# Reading a Binder's Interface with Ribosome-Binding Factor A

A phenylalanine sits in a loop at one edge of this site, beside strands bearing leucines and a helix of mixed polarity. The target is ribosome-binding factor A from Alphaproteobacteria, possibly just one domain of it.

Target: MAAGRWESARKYRVGRAVQEALAHVLAGDSLRDPVLREANVTVLEVRMSPDLRRADVFILPFGTDRADAPAELLEHLVRAAPYLAGAVARQARLRYAPKLHFRLDQQLDRAADVDRLLDAPSPVDAA

Starting binder, a helical miniprotein: MEERYYRAVLIQAINTYRRLKRRGKSSEEIEEIIRKQLEVAKKSGIITSEEMEEILREVRKIQ

Predicted complex (target, then binder):
């Protein structure tokens, strides 16, 4: 019980460090992907796994007024994930580069992501 | 209104401003881009109208 609490606090502290490092990397000019270089990405929250090897990265789905632009951005982030993980680990001075799992986050979608994965596909995901 | 959301949106707005400024966009063009981003965050309930205006004020200080 008590050990789980201070491990949880460490997990949250590392998550915030990853969040800030990732925001810094995405704002820089080191990315080669033109979609990522031009993107206006907000890293809303990073949730670390207990062993700190996985980071669930919630990004805010906005940018342009096109509804499909956030999904396109997500695809490019997923393709870049191994590079971003290394850059983040260096920026945040992590022992291990965590595996980055990007998710689109709207307040309702973040709360509902677990339910949709466990229940039924959304109309968009049912295809 | 949660401080983690406000902080994340503020950090990204500042980083967006600096990036676009480096690329030669005018301050007025950059602010319009950031305003559109913040409207999305506001409509999603991530920030309040007051927080959106506070972020815009912080961005203007960079100029």
């Amino acid at each position: 019980m008590a050990a789980g609490r201070w491990e949880s606090a460490r997990k949250y502290r590392v998550g915030r460090a990853v969040q800030e490092a990732l925001a810094h990397v995405l704002a820089g000019d080191s990315l080669r992907d033109p979609v990522l270089r031009e993107a206006n990405v907000t890293v809303l929250e990073v949730r670390m796994s207990p062993d700190l090897r996985r980071a669930d990265v919630f990004i805010l789905p906005f940018g342009t007024d096109r509804a499909d632009a956030p999904a396109e951005l997500l695809e490019h982030l997923v393709r870049a994930a191994p590079y971003l993980a290394g850059a983040v680990a260096r920026q945040a001075r992590l022992r291990y580069a965590p595996k980055l799992h990007f998710r689109l986050d709207q307040q309702l979608d973040r709360a509902a992501d677990v339910d949709r994965l466990l229940d039924a596909p959304s109309p968009v995901d049912a295809a | 209104m949660e401080e983690r959301y406000y902080r994340a949106v503020l950090i990204q707005a500042i980083n967006t401003y600096r990036r676009l400024k480096r690329r030669g966009k005018s301050s007025e063009e950059i602010e319009e881009i950031i305003r559109k981003q913040l409207e999305v965050a506001k409509k999603s309930g991530i920030i309040t109208s007051e927080e959106m205006e506070e972020i815009l004020r912080e961005v203007r200080k960079i100029q």

Every structure and every change in binding here comes from a model's prediction, not from measurement. Swaps are always in the binder, and each candidate is built on the running best.

## 1. Q12->N/S44->M

Q: Binder Q12 hydrogen-bonds to the backbone of target V41 and rests on V41 and T42, while binder S44 grazes target Q107. Does Q12->N/S44->M gain or lose predicted affinity?

A: Neither, so the starting design stays. N12 keeps the backbone bond and adds one to target T42, and M44 reaches target L60. New contacts need not bring a net gain.

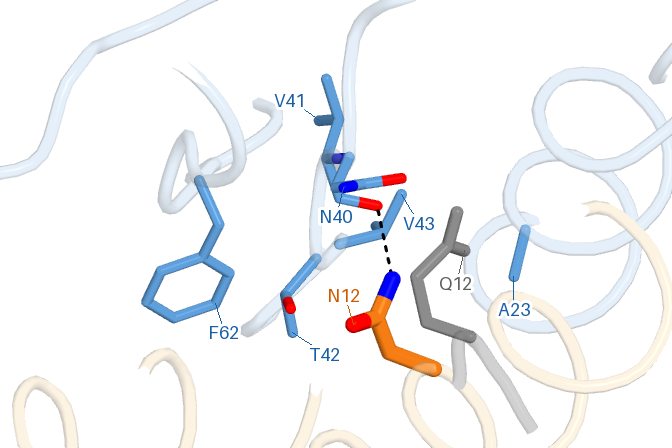
Q12->N near target V41 and T42, with the old side chain gray, the new one orange and target residues blue. Dashes in these pictures mark polar contacts in a single prediction; only those that persist from model to model count as bonds in the text.

## 2. A8->N/R23->I

Q: Binder A8 lies against target L44, and binder R23 forms salt bridges with target D29 and E38. Does A8->N/R23->I at least match the running best?

A: No, it is predicted to fall short. With no reliable pose, crowding at position 8 and lost charge pairing at 23 remain inseparable suspects.

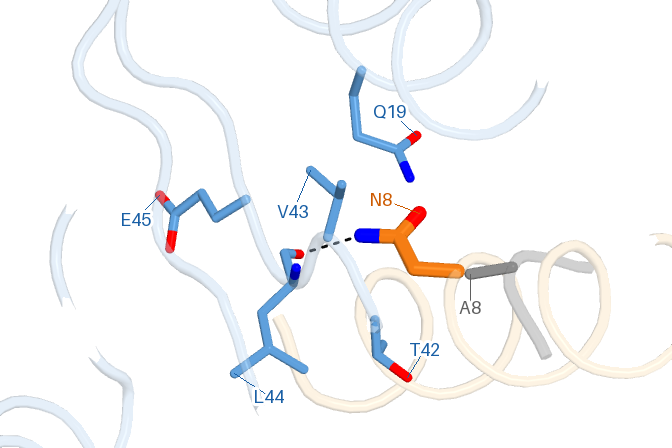
A8->N near target Q19, T42 and L44.

## 3. A8->L

Q: Would A8->L alone, enlarging the side chain against target L44, compromise the binder's hold?

A: Yes, the modelled hold weakens. The pose is again uncertain, but there may be too little room for leucine, however well its chemistry suits L44.

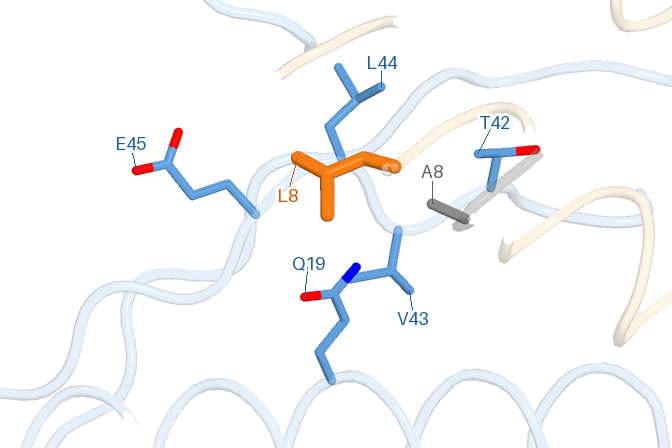
A8->L near target T42, V43 and L44.

## 4. E54->L

Q: Binder E54, in the third helix, has no lasting target contact. Does E54->L raise or lower predicted affinity?

A: Neither, and it is not kept. The position seems peripheral, though an uncertain pose limits that conclusion.

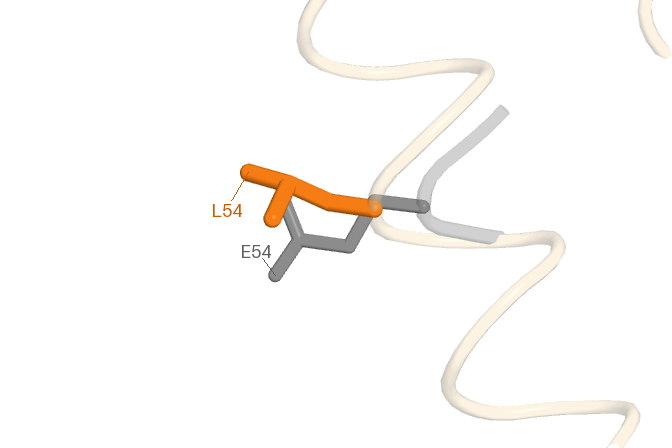
E54->L, with no target residue close enough to draw.

## 5. N15->L/V40->Y

Q: Binder N15 touches target A27, and binder V40 touches target F62. Is N15->L/V40->Y at least as good as the running best?

A: Yes, its predicted binding is stronger, and both swaps carry forward. L15 lies on target A23 and H24, Y40 meets target L60, and binder Q37 shifts its hydrogen bond from target N40 to T42. Better nonpolar coverage may explain the gain, but neither swap can claim it alone.

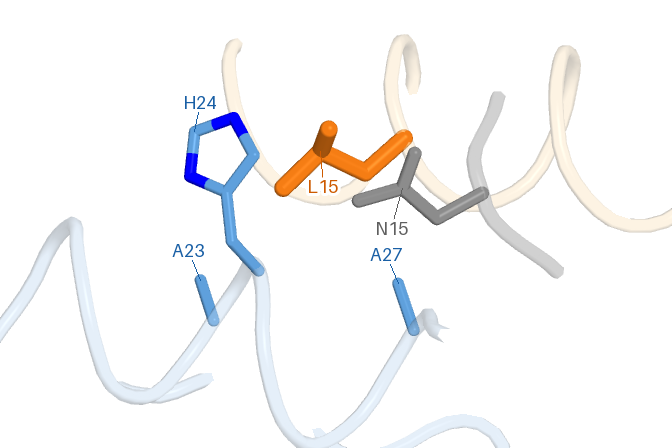
N15->L near target A23, H24 and A27.

## 6. R23->L

Q: Binder R23 now pairs with target D29 and bonds to the backbone of target R37, despite their like charges. Would R23->L loosen the hold?

A: Yes, the model expects it to. L23 makes no stable contact, and binder R19 loses its bond to the backbone of target A39. This acidic corner apparently favors a long, positive hydrogen-bond donor.

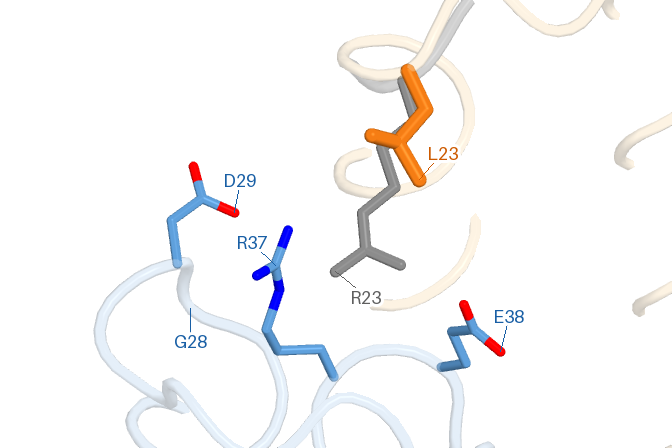
R23->L near target D29, R37 and E38.

## 7. Q37->N

Q: Binder Q37, in the second helix, bonds to target T42 and leans on F62. Does Q37->N gain or lose affinity?

A: Predicted affinity hardly moves, so glutamine stays. N37 still meets target F62 and bonds instead to the backbone of G63, perhaps an even exchange.

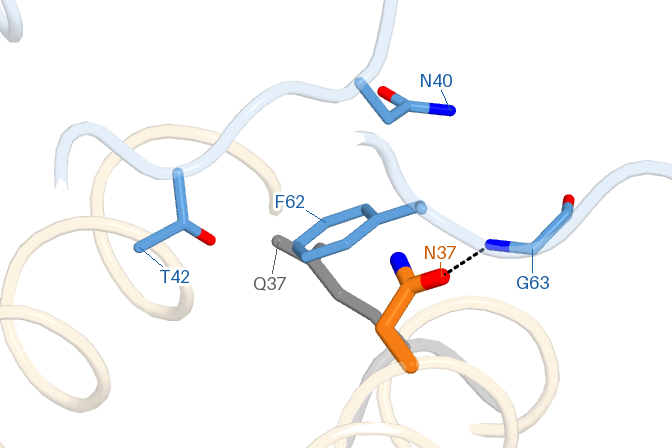
Q37->N near target T42, F62 and G63.

## 8. R19->K

Q: Binder R19 rests on target A27 and bonds to N40 and the A39 backbone. Can R19->K equal the running best?

A: It surpasses it in the model, and is kept. K19 retains those contacts and adds a bond to the backbone of target R37, while binder T16 settles against target N40. Lysine's compact charged tip may fit better among the loop's carbonyls.

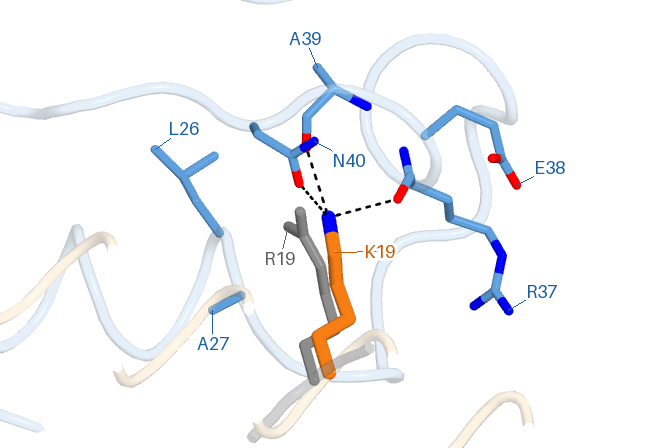
R19->K near target A27, R37, A39 and N40.

## 9. E3->Y/L15->I

Q: Binder E3 has no regular target partner, while binder L15 covers target A23 and H24. Would E3->Y/L15->I compromise the hold?

A: Yes, the predicted loss is large. Y3 finds no partner, I15 touches the same residues, and binder K19 loses its bond to target N40. These contacts scarcely explain such a drop. Isoleucine's branching near the backbone could disturb the helix, but neither swap is tested alone.

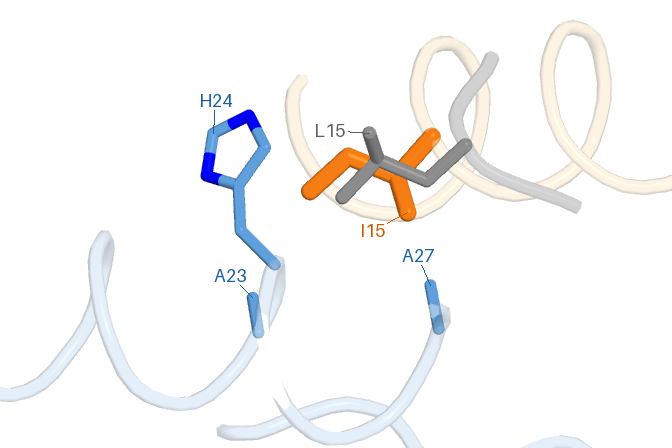
L15->I near target A23, H24 and A27.

## 10. I11->L

Q: Binder I11, in the first helix, makes no consistent target contact. Does I11->L gain or lose affinity?

A: It gains predicted affinity and joins the running best. L11 reaches target E20 and A23, probably because branching farther from the backbone puts its bulk against the target helix.

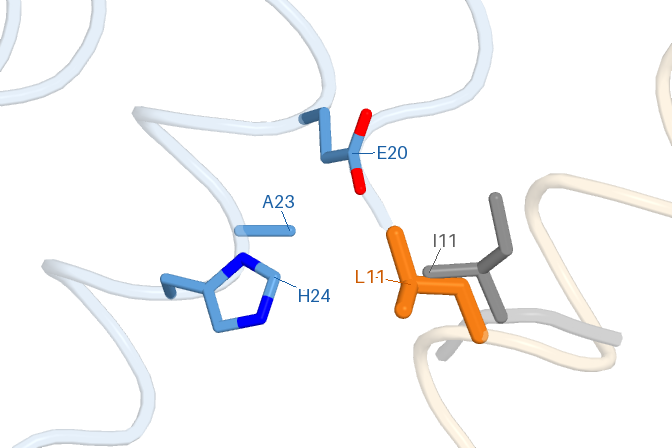
I11->L near target E20, A23 and H24.

## 11. L11->Q/Q37->N

Q: Binder L11 contacts target E20 and A23, and binder Q37 contacts target N40 and F62. Does L11->Q/Q37->N hold its own against the running best?

A: Yes, it is a computed tie, and is set aside. Q11 bonds to target Q19, and N37 keeps only the F62 contact. A polar bond may substitute for packing at position 11, though the second swap clouds the comparison.

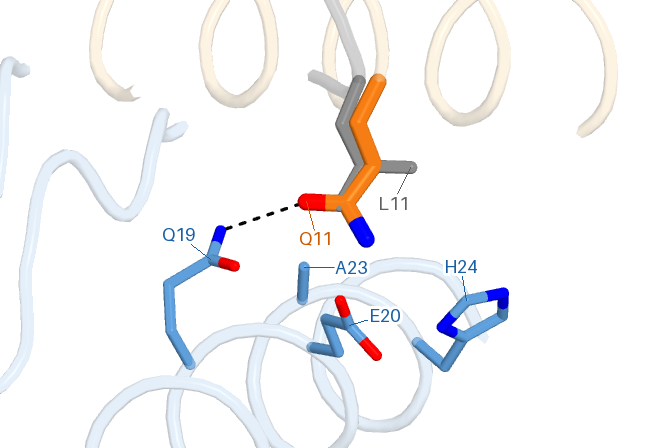
L11->Q near target Q19, E20 and A23.

## 12. I46->V

Q: Binder I46 sits in a loop against target L44 and L60. Would I46->V weaken the hold?

A: Unlikely; the modelled hold is similar, and isoleucine stays. Valine reaches both leucines, so the missing carbon seems dispensable.

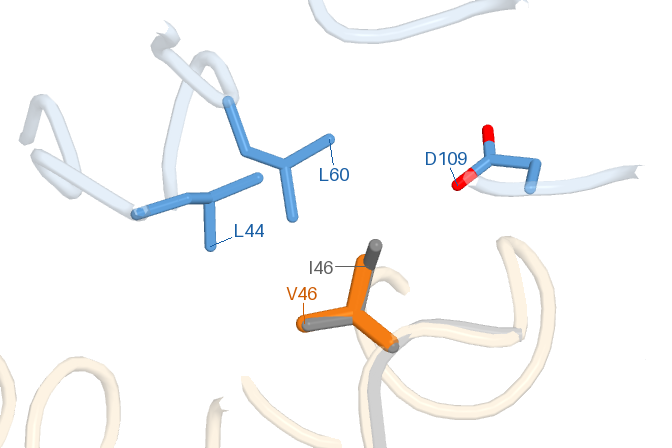
I46->V near target L44 and L60, with the old binder laid onto the new pose.

## 13. A8->P

Q: Binder A8 still rests on target L44. Does A8->P gain or lose predicted affinity?

A: Neither, so alanine remains. P8 touches target Q19 and L44, and binder L11 picks up target H24. Proline usually strains a helix, but its compact ring may fit where leucine apparently does not.

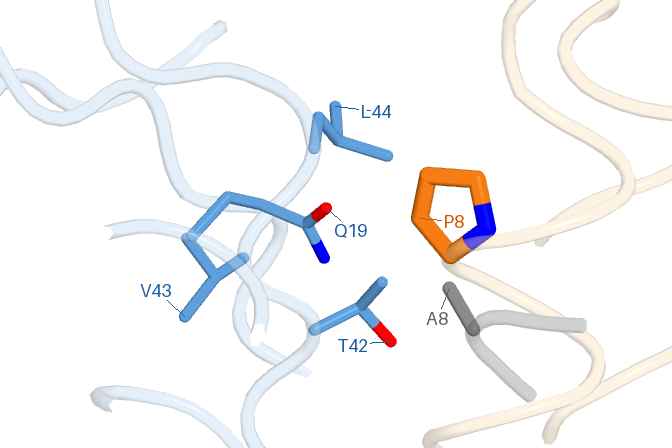
A8->P near target Q19 and L44.

## 14. Q12->A

Q: Binder Q12 bonds to the backbone of target V41 and touches V41 and T42. Does Q12->A at least match the running best?

A: Yes, it is predicted to bind better, and carries forward. A12 keeps only the contact with target T42, so the contacts do not explain the gain. Alanine favors helices and may avoid the cost of burying an amide, which asparagine in candidate 1 would still pay.

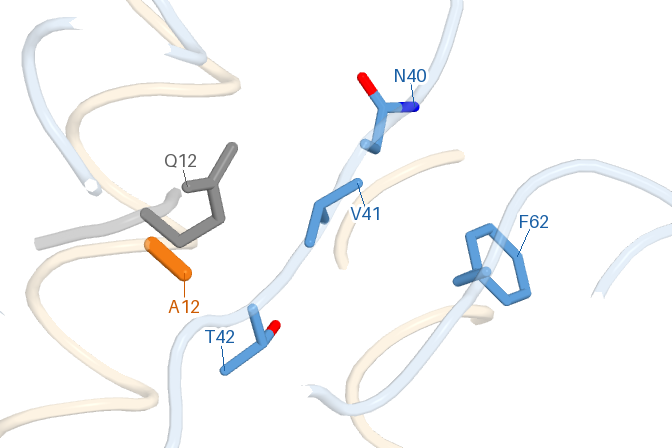
Q12->A near target N40, V41 and T42.

## 15. S44->M

Q: Binder S44 just brushes target L60 and D105. Would S44->M compromise the hold?

A: Probably not; predicted binding is about level, and serine stays. M44 only skims target L60, apparently burying little extra surface.

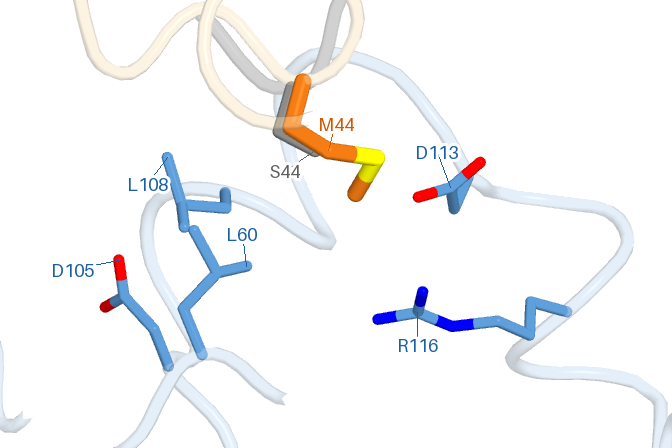
S44->M near target L60 and D105.

## 16. I46->V

Q: Binder I46 now touches only target L44. In this setting, does I46->V gain or lose predicted affinity?

A: Neither, and it is not kept. V46 meets target L44 and L60, while binder Y5 loses target L108 and binder Q37 loses its bond to the target N40 backbone. These changes may cancel.

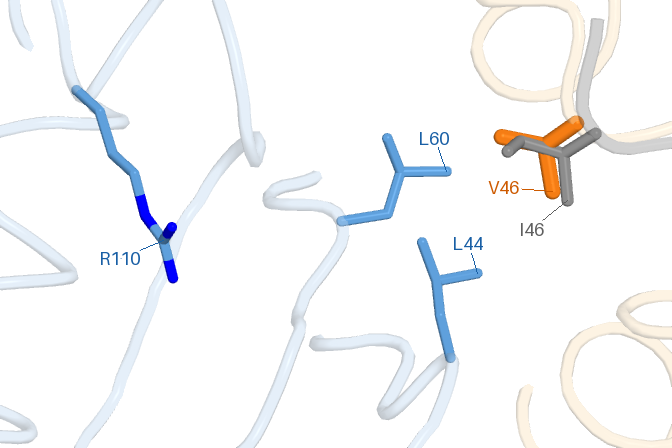
I46->V near target L44 and L60.

## What the target wants

Candidate 14 is the overall best, carrying I11->L/Q12->A/N15->L/R19->K/V40->Y. Its modelled interface is confident, and its predicted binding is far better than the starting design's.

Final binder: MEERYYRAVLLAAILTYRKLKRRGKSSEEIEEIIRKQLEYAKKSGIITSEEMEEILREVRKIQ

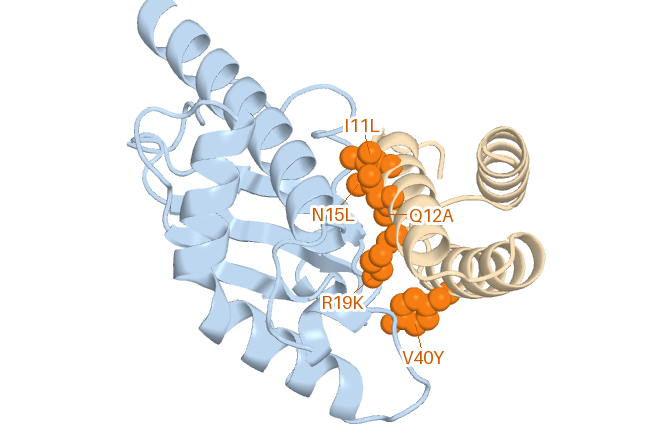
The final complex, with the target pale blue, the binder pale orange and side chains that differ from the start as orange spheres.

The predictions favor a first helix with small residues at 8 and 12, facing target L44 and T42, and leucines at 11 and 15 along the target helix from E20 to A27. Glutamine may also serve at 11.

Positive side chains suit the target's loops: binder K19 donates hydrogen bonds around R37 to N40, and binder R22 and R23 pair with D29 and E38. At the other end, binder R4 and Y5 engage target E45, although neither is varied here.

Binder Y40 covers target L60, an amide at 37 lies against target F62, and isoleucine or valine at 46 meets target L44. The predictions argue against leucine at 8, a hydrophobic replacement for R23, and the pairing E3->Y/L15->I.